# Reading a nanobody interface on a sulfurtransferase

A lone tryptophan stands out in this site on a sulfurtransferase from Actinomycetes. It sits in a helix just before a loop rich in prolines and charged side chains, and the starting nanobody meets the site with all three of its binding loops, CDR1, CDR2 and CDR3.

Target sequence: MGADALERVAVVVDARAPERFRGEAEPVDPVAGHVPGAVNVDTARNLDNHGHFRGAAELRELYAGVGATEGADVAAYCGSGVTATHDILAMEVAGIHSALFASSWSGWVADPEHPVERG

Starting nanobody: QVQLVESGGGLVQAGGSLRLSCAASGFTFRVWRMEWYRQAPGKEREGVASITPNGHGTRYADSVKGRFTISRDNAKNTVYLQMNSLKPEDTAVYYCNVKGTLRSRGDYAYWGQGTQVTVSA

Co-folded model of the target and the binder:
Amino acid sequence: MGADALERVAVVVDARAPERFRGEAEPVDPVAGHVPGAVNVDTARNLDNHGHFRGAAELRELYAGVGATEGADVAAYCGSGVTATHDILAMEVAGIHSALFASSWSGWVADPEHPVERG
Amino acid sequence: QVQLVESGGGLVQAGGSLRLSCAASGFTFRVWRMEWYRQAPGKEREGVASITPNGHGTRYADSVKGRFTISRDNAKNTVYLQMNSLKPEDTAVYYCNVKGTLRSRGDYAYWGQGTQVTVSA
Repeated sequence: MGADALERVAVVVDARAPERFRGEAEPVDPVAGHVPGAVNVDTARNLDNHGHFRGAAELRELYAGVGATEGADVAAYCGSGVTATHDILAMEVAGIHSALFASSWSGWVADPEHPVERG
Repeated sequence: QVQLVESGGGLVQAGGSLRLSCAASGFTFRVWRMEWYRQAPGKEREGVASITPNGHGTRYADSVKGRFTISRDNAKNTVYLQMNSLKPEDTAVYYCNVKGTLRSRGDYAYWGQGTQVTVSA
């Protein structure tokens, strides 16, 4: 989905590391931060201590904690659109349907008139 | 040029209701978080409510939670504050606000001129 379609979803999930989300580090793009109103679920949080996906109930609780629940319209993004599929798959395991904002952070900041939030 | 114009203020008795509007122009309204602030006489300006660009994320000051509702209409470039169960302590000038960071301009903030709300006992 494109950036204009994001206004139609209830929850926008940023799949990147927390320090990129907060605007503390940005190794790739010219501007650090996140899409206004987005919530952060780092892909590492989908995994247990052995690197396996957490169970459906645990993932459901995780995503409910950021407002992503079954029946909600949800989108996910990352830096360039690849790693956000990890959060999308985790949400599918939890019974939550979500869509990819494929151009992700790089696409968002390509428009110099798009706002950035930090923190 | 960014403009924010508040309206809907006035005099109302305690327990009454008012709906404030903020008409926005000069920027891509639908991608910006919008906020309401207020300033009572002799007090610092305080945050009242905040709404995400898509309208689904809202936050409220504790003093207004359950009584005030922020909403937006992205087709009309307008943000609203529905104020119910008004109390004399809600008396203030109410401002809408947009702020954030732009790649093109850095940190960026605009305020409306405000609309007076007066709640009589």

Nothing here has been measured in a laboratory: structures and binding outcomes alike are predictions. Residues are numbered sequentially along each chain, without an antibody numbering scheme. Each candidate is built from, and compared with, the best design so far, called the baseline.

## V to L at position 31

Does V to L at position 31 help or harm binding?

Prediction: It helps, and this candidate becomes the baseline. In CDR1, valine rests against target W108 and P115. Leucine keeps only P115, while binder R33 gains packing against target E117. The longer side chain may seat the loop more comfortably.

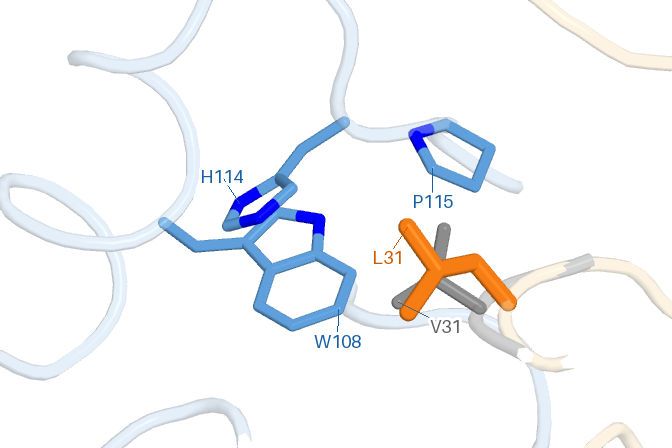
V to L at position 31, with the old side chain gray, the new one orange, and target W108, H114 and P115 blue. The close-ups each come from a single predicted structure, whose polar contacts are dashed; some don't hold up in repeat predictions, and the text doesn't count them.

## T to V at position 101

What does T to V at position 101 mean for binding?

Prediction: Essentially unaltered binding, so the baseline stays. Either CDR3 residue makes a backbone-to-backbone hydrogen bond with target V116 and lies against V116 and R118. Binder D107 loses its salt bridge to target R118. Valine resembles threonine in shape, suggesting that the hydroxyl is dispensable.

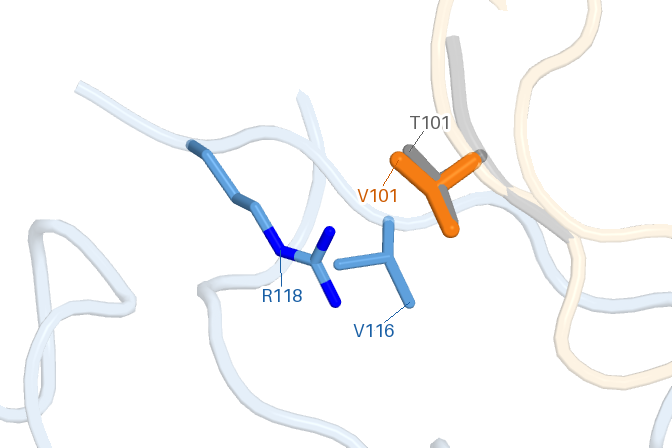
T to V at position 101, beside target V116 and R118.

## L to M at position 31

Would you expect L to M at position 31 to loosen the nanobody's hold?

Prediction: No, the hold is about the same, and leucine stays. Methionine keeps the contact with target P115 and also reaches H114. A flexible hydrophobic side chain of similar size seems to serve equally well.

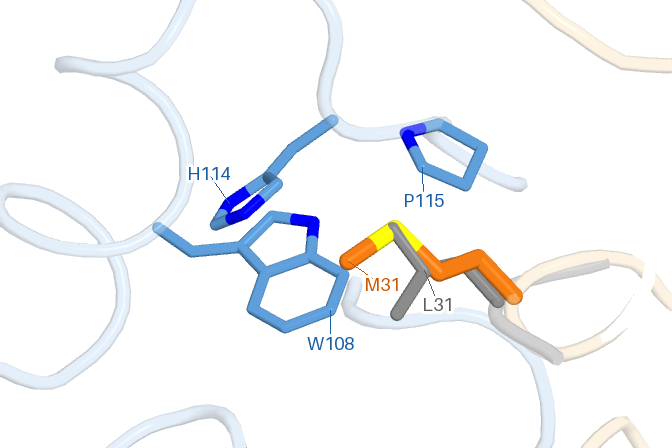
L to M at position 31, near target W108, H114 and P115.

## L to G at position 31

Is there any binding penalty from L to G at position 31?

Prediction: Yes, a large one. No reliable bound arrangement emerges, so there are no new contacts to read. Glycine removes the side chain that meets target P115 and probably makes CDR1 floppier too.

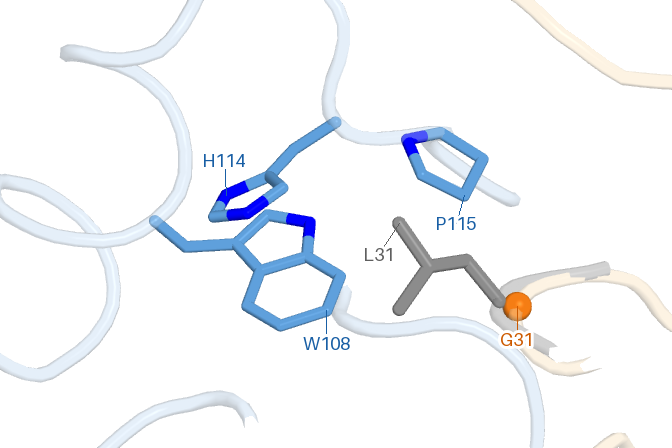
L to G at position 31, near target W108, H114 and P115.

## L to F at position 31, P to V at 53, S to R at 104

Is a candidate with L to F at position 31, P to V at 53 and S to R at 104 worse at binding than the baseline?

Prediction: Yes, far worse, and its placement on the target is uncertain. In the baseline, binder L31 meets target P115, P53 in CDR2 meets target P36, and S104 in CDR3 hydrogen-bonds to target E113 and the P112 backbone. The swaps could disturb any of these, so none can take the blame alone.

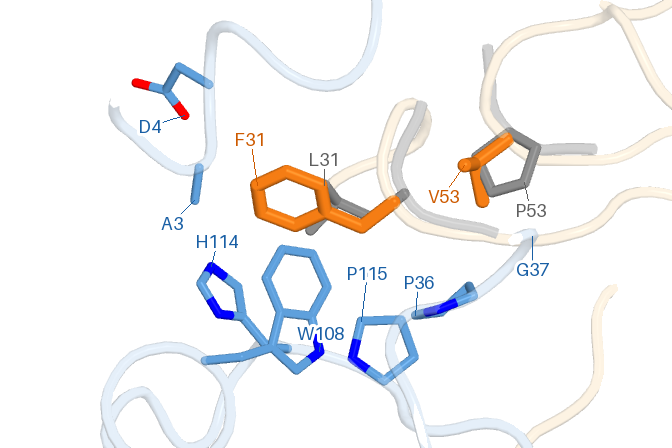
L to F at position 31 and P to V at 53, with target residues including P36, W108 and P115.

## L to G at position 102

For binding, is L to G at position 102 an improvement or a regression?

Prediction: A regression. This CDR3 leucine leans on target E113, whereas glycine only grazes target R118. Binder T101 and R103 find new hydrogen bonds to the target backbone, and binder D107 loses its salt bridge. The new bonds apparently cannot replace leucine's packing and restraint on the loop.

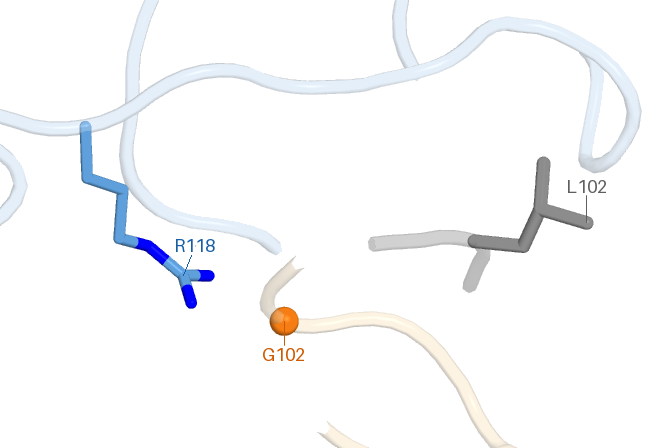
L to G at position 102 near target R118, with the old binder overlaid on the new pose.

## G to F at position 100

Does G to F at position 100 help or harm the nanobody's binding?

Prediction: It harms it badly. The CDR3 glycine just brushes target V116, and with phenylalanine no trustworthy complex is found. There may be no room for a ring, or the loop may need a backbone shape that favors glycine.

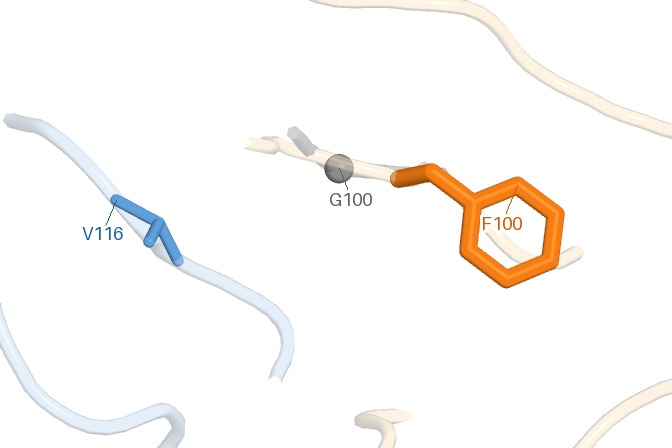
G to F at position 100 near target V116, with the candidate overlaid on the baseline's pose.

## P to Y at position 53, N to E at 54, R to H at 103

What happens to binding with P to Y at position 53, N to E at 54 and R to H at 103?

Prediction: Greatly reduced binding, with no dependable pose. In the baseline, binder P53 touches target P36, while binder N54 touches target E7 and hydrogen-bonds to the V9 backbone. Binder R103 bonds to the backbone of target V109 and A110. Crowding, repulsion from E7 and lost hydrogen bonds are all plausible, but cannot be separated here.

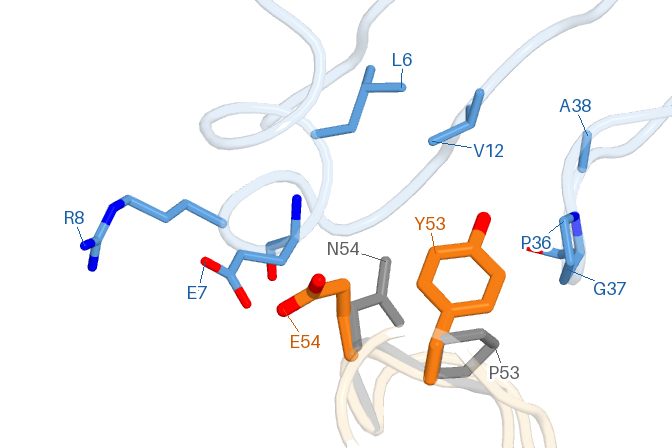
P to Y at position 53 and N to E at 54, overlaid on the baseline's pose near target E7, P36 and G37.

## R to Y at position 103

Would you expect R to Y at position 103 to loosen the hold?

Prediction: Yes, it loosens. Arginine lies against target V31 and P112 and hydrogen-bonds to the backbone of V109 and A110, at a helix end where exposed carbonyls typically welcome positive charge. Tyrosine touches target P30 and V31 without those bonds, a likely reason for the drop. Binder T101 and D107 also lose their interactions with target R118, and binder S104 its bond to target E113.

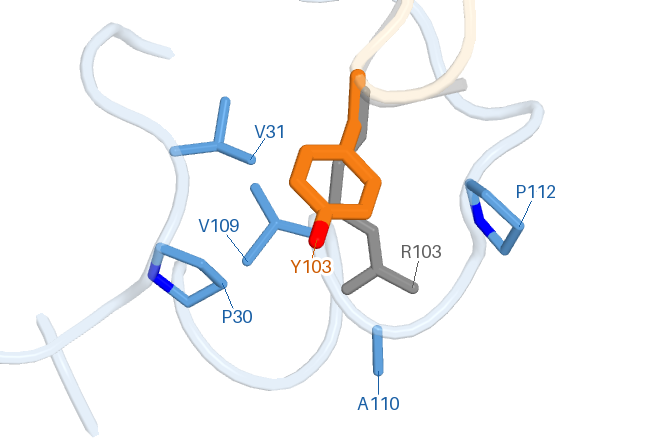
R to Y at position 103, among target P30, V31, V109, A110 and P112.

## L to F at position 31, P to L at 53, L to M at 102

Any binding penalty from combining L to F at position 31, P to L at 53 and L to M at 102?

Prediction: Yes, a heavy one. Phenylalanine keeps target P115 and adds D4, W108 and H114, while the other new side chains still meet target P36 and E113. Elsewhere, packing on target E117 and R118 is lost, along with binder D107's salt bridge. These changes do not clearly explain so large a fall or single out a swap.

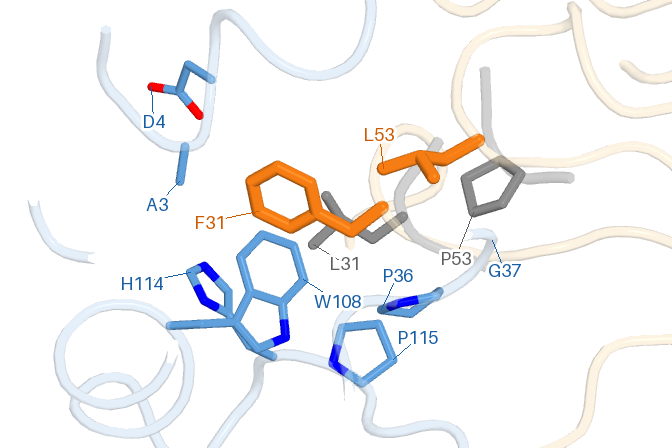
L to F at position 31 and P to L at 53, with target residues including D4, P36, W108 and P115.

## T to L at position 101

Is the candidate with T to L at position 101 a worse binder than the baseline?

Prediction: Yes, much worse, and it cannot be placed with confidence. Threonine sits close against target V116 and R118, where the backbones pair. Since valine is tolerated, the trouble is probably leucine's extra length or different branching.

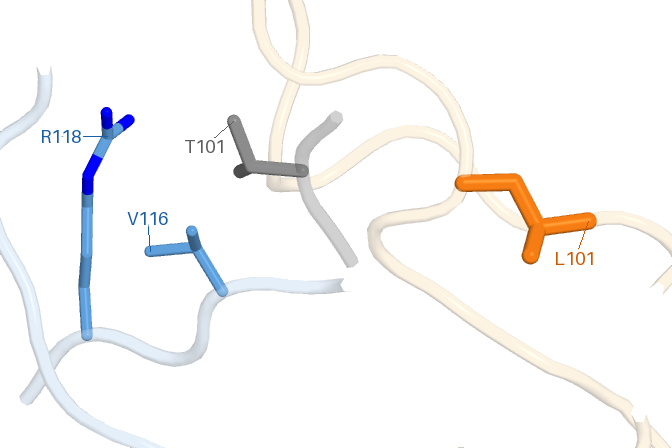
T to L at position 101 beside target V116 and R118, overlaid on the baseline's pose.

## N to W at position 54

Is N to W at position 54 a step forward or back for binding?

Prediction: A step back. Asparagine touches target E7 and hydrogen-bonds to the V9 backbone. Tryptophan spreads over target L6, E7, V12, V35, P36 and G37 but gives up that bond. A well-placed polar group seems worth more here than broad coverage.

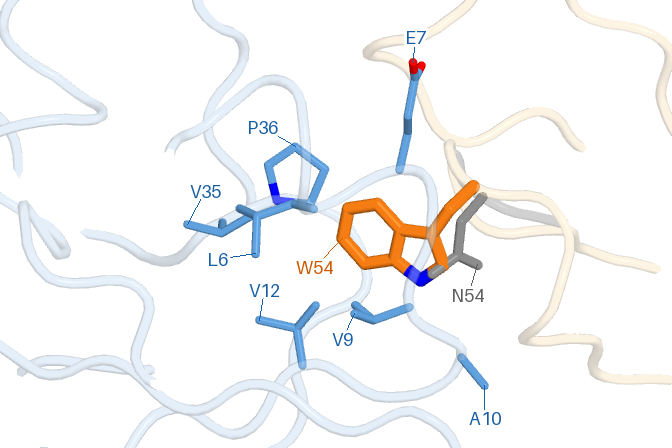
N to W at position 54, with target residues including E7, V9, V12 and P36.

## L to I at position 31, G to T at 100, D to E at 107

Do L to I at position 31, G to T at 100 and D to E at 107 together help or harm binding?

Prediction: They harm it severely, leaving no convincing pose. The original residues meet target P115, V116 and R118, respectively. The earlier phenylalanine result makes the loss of binder G100 a suspect, but this candidate does not isolate it.

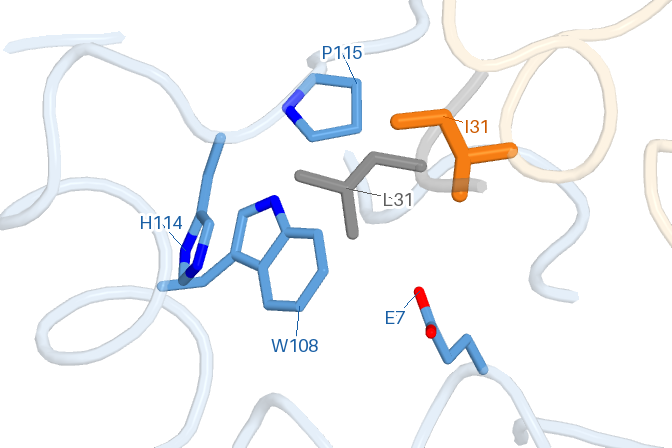
L to I at position 31, near target E7, W108, H114 and P115.

## L to P at position 102

What is the binding consequence of L to P at position 102?

Prediction: Sharply reduced binding. Leucine's contact with target E113 goes, and proline finds no lasting partner. Neighboring binder T101 loses its backbone hydrogen bond to target V116 and its packing on R118. Proline's rigid ring probably bends CDR3 out of its pairing shape.

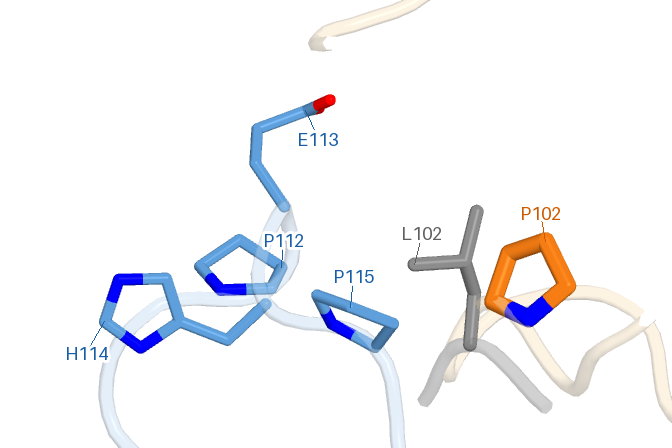
L to P at position 102, beside target P112, E113, H114 and P115.

## Y to I at position 108

Would you expect Y to I at position 108 of the binder to loosen its hold?

Prediction: No, it tightens it, and this candidate becomes the baseline. Neither residue at this CDR3 position stays in touch with the target, so contacts do not explain the gain. An indirect effect on loop shape is possible.

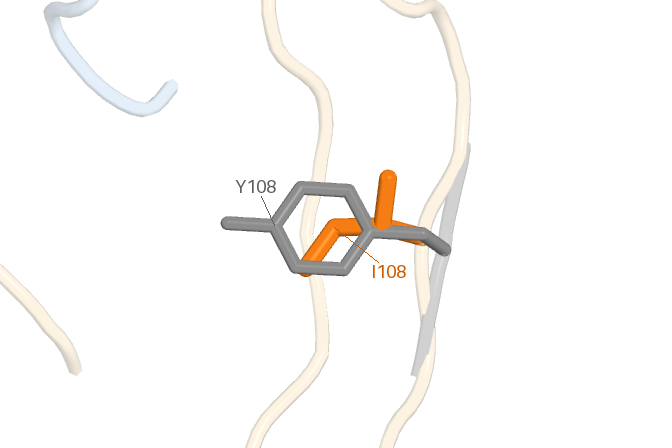
Y to I at position 108, with no target residue near enough to be drawn.

## R to V at position 103

Does R to V at position 103 carry a binding penalty?

Prediction: Yes, it does. Valine touches target V31, V109 and P112, but loses arginine's contact with P30 and its hydrogen bonds to the V109 and A110 backbone. As with tyrosine, packing alone appears a poor substitute for a long hydrogen-bond donor.

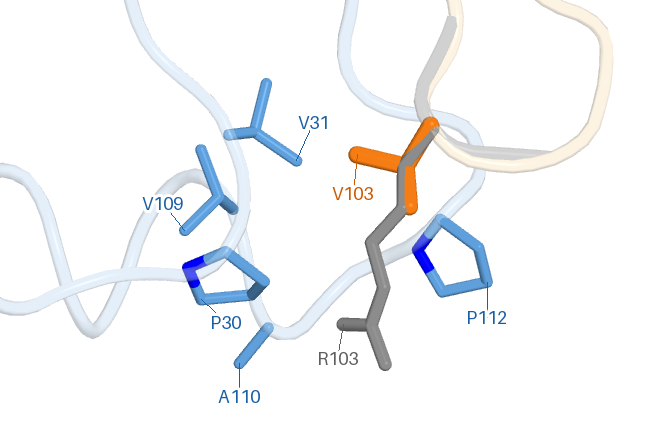
R to V at position 103, among target P30, V31, V109, A110 and P112.

## T to E at position 101

Does T to E at position 101 make a worse binder than the baseline?

Prediction: Yes, worse. Glutamate keeps the backbone bond to target V116 and forms a salt bridge with R118, but threonine's packing on both disappears, as does binder D107's bridge to R118. Binder R30 gains a bridge to target D4, and binder L102 reaches target H114. A compact fit at position 101 seems to outweigh charge pairing.

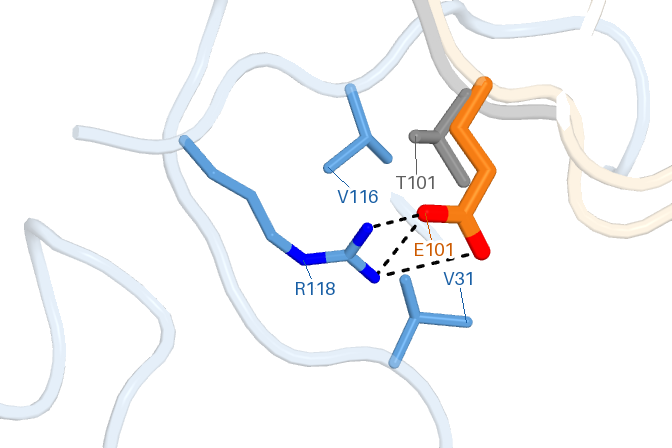
T to E at position 101, with target V31, V116 and R118.

## R to K at position 30, T to V at 101, S to D at 104

Are R to K at position 30, T to V at 101 and S to D at 104 together an improvement or a regression in binding?

Prediction: An improvement, and all three enter the baseline. Lysine in CDR1 preserves the salt bridge to target E7. Valine keeps the backbone bond and packing at target V116 and still touches R118, though without a hydrogen bond. Aspartate only skims target P112, giving up serine's bonds to P112 and E113, and binder D107 loses its bridge. The contacts do not account for the gain, and valine alone is neutral in an earlier baseline, so credit belongs to the combination.

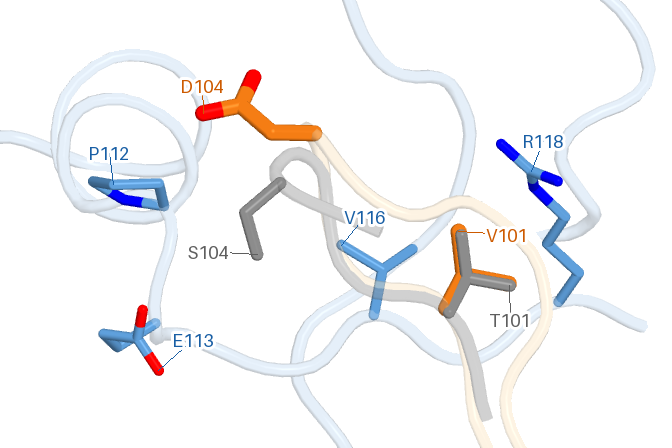
T to V at position 101 and S to D at 104, beside target P112, E113, V116 and R118.

## What this target wants

The best design carries R to K at position 30, V to L at 31, T to V at 101, S to D at 104 and Y to I at 108. It is predicted to bind far better than the starting nanobody, with a confidently modelled interface.

Final nanobody: QVQLVESGGGLVQAGGSLRLSCAASGFTFKLWRMEWYRQAPGKEREGVASITPNGHGTRYADSVKGRFTISRDNAKNTVYLQMNSLKPEDTAVYYCNVKGVLRDRGDIAYWGQGTQVTVSA

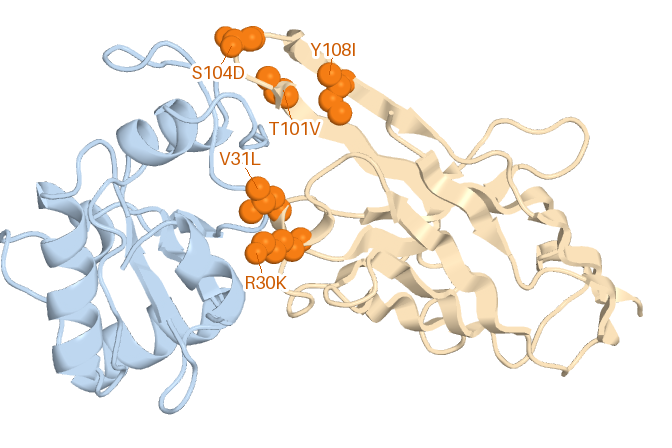
The whole final complex, with the target pale blue, the binder pale orange, and side chains that differ from the start as orange spheres.

The predictions favor a CDR3 that grips the target's backbone. That means a compact valine or threonine at binder position 101, paired with target V116, and arginine at 103, reaching target V109 and A110. Glycine at binder position 100 and leucine at 102 appear to support this arrangement.

In the other loops, they favor leucine or methionine at position 31 against target P115, and asparagine at 54 bonding to the backbone of target V9 and A10. Binder W32 and P53 rest on target P115 and P36, while binder K30, R33 and R105 pair with target E7, E117 and E113, although none of these is tested alone.

The swaps to avoid, by these predictions, are glycine at binder position 31, glycine or proline at 102, large rings at 54 or 100, longer side chains at 101, and trading the hydrogen bonds at 103 for packing. Touching more of the target does not by itself improve computed binding, and a position outside the contact surface can still matter.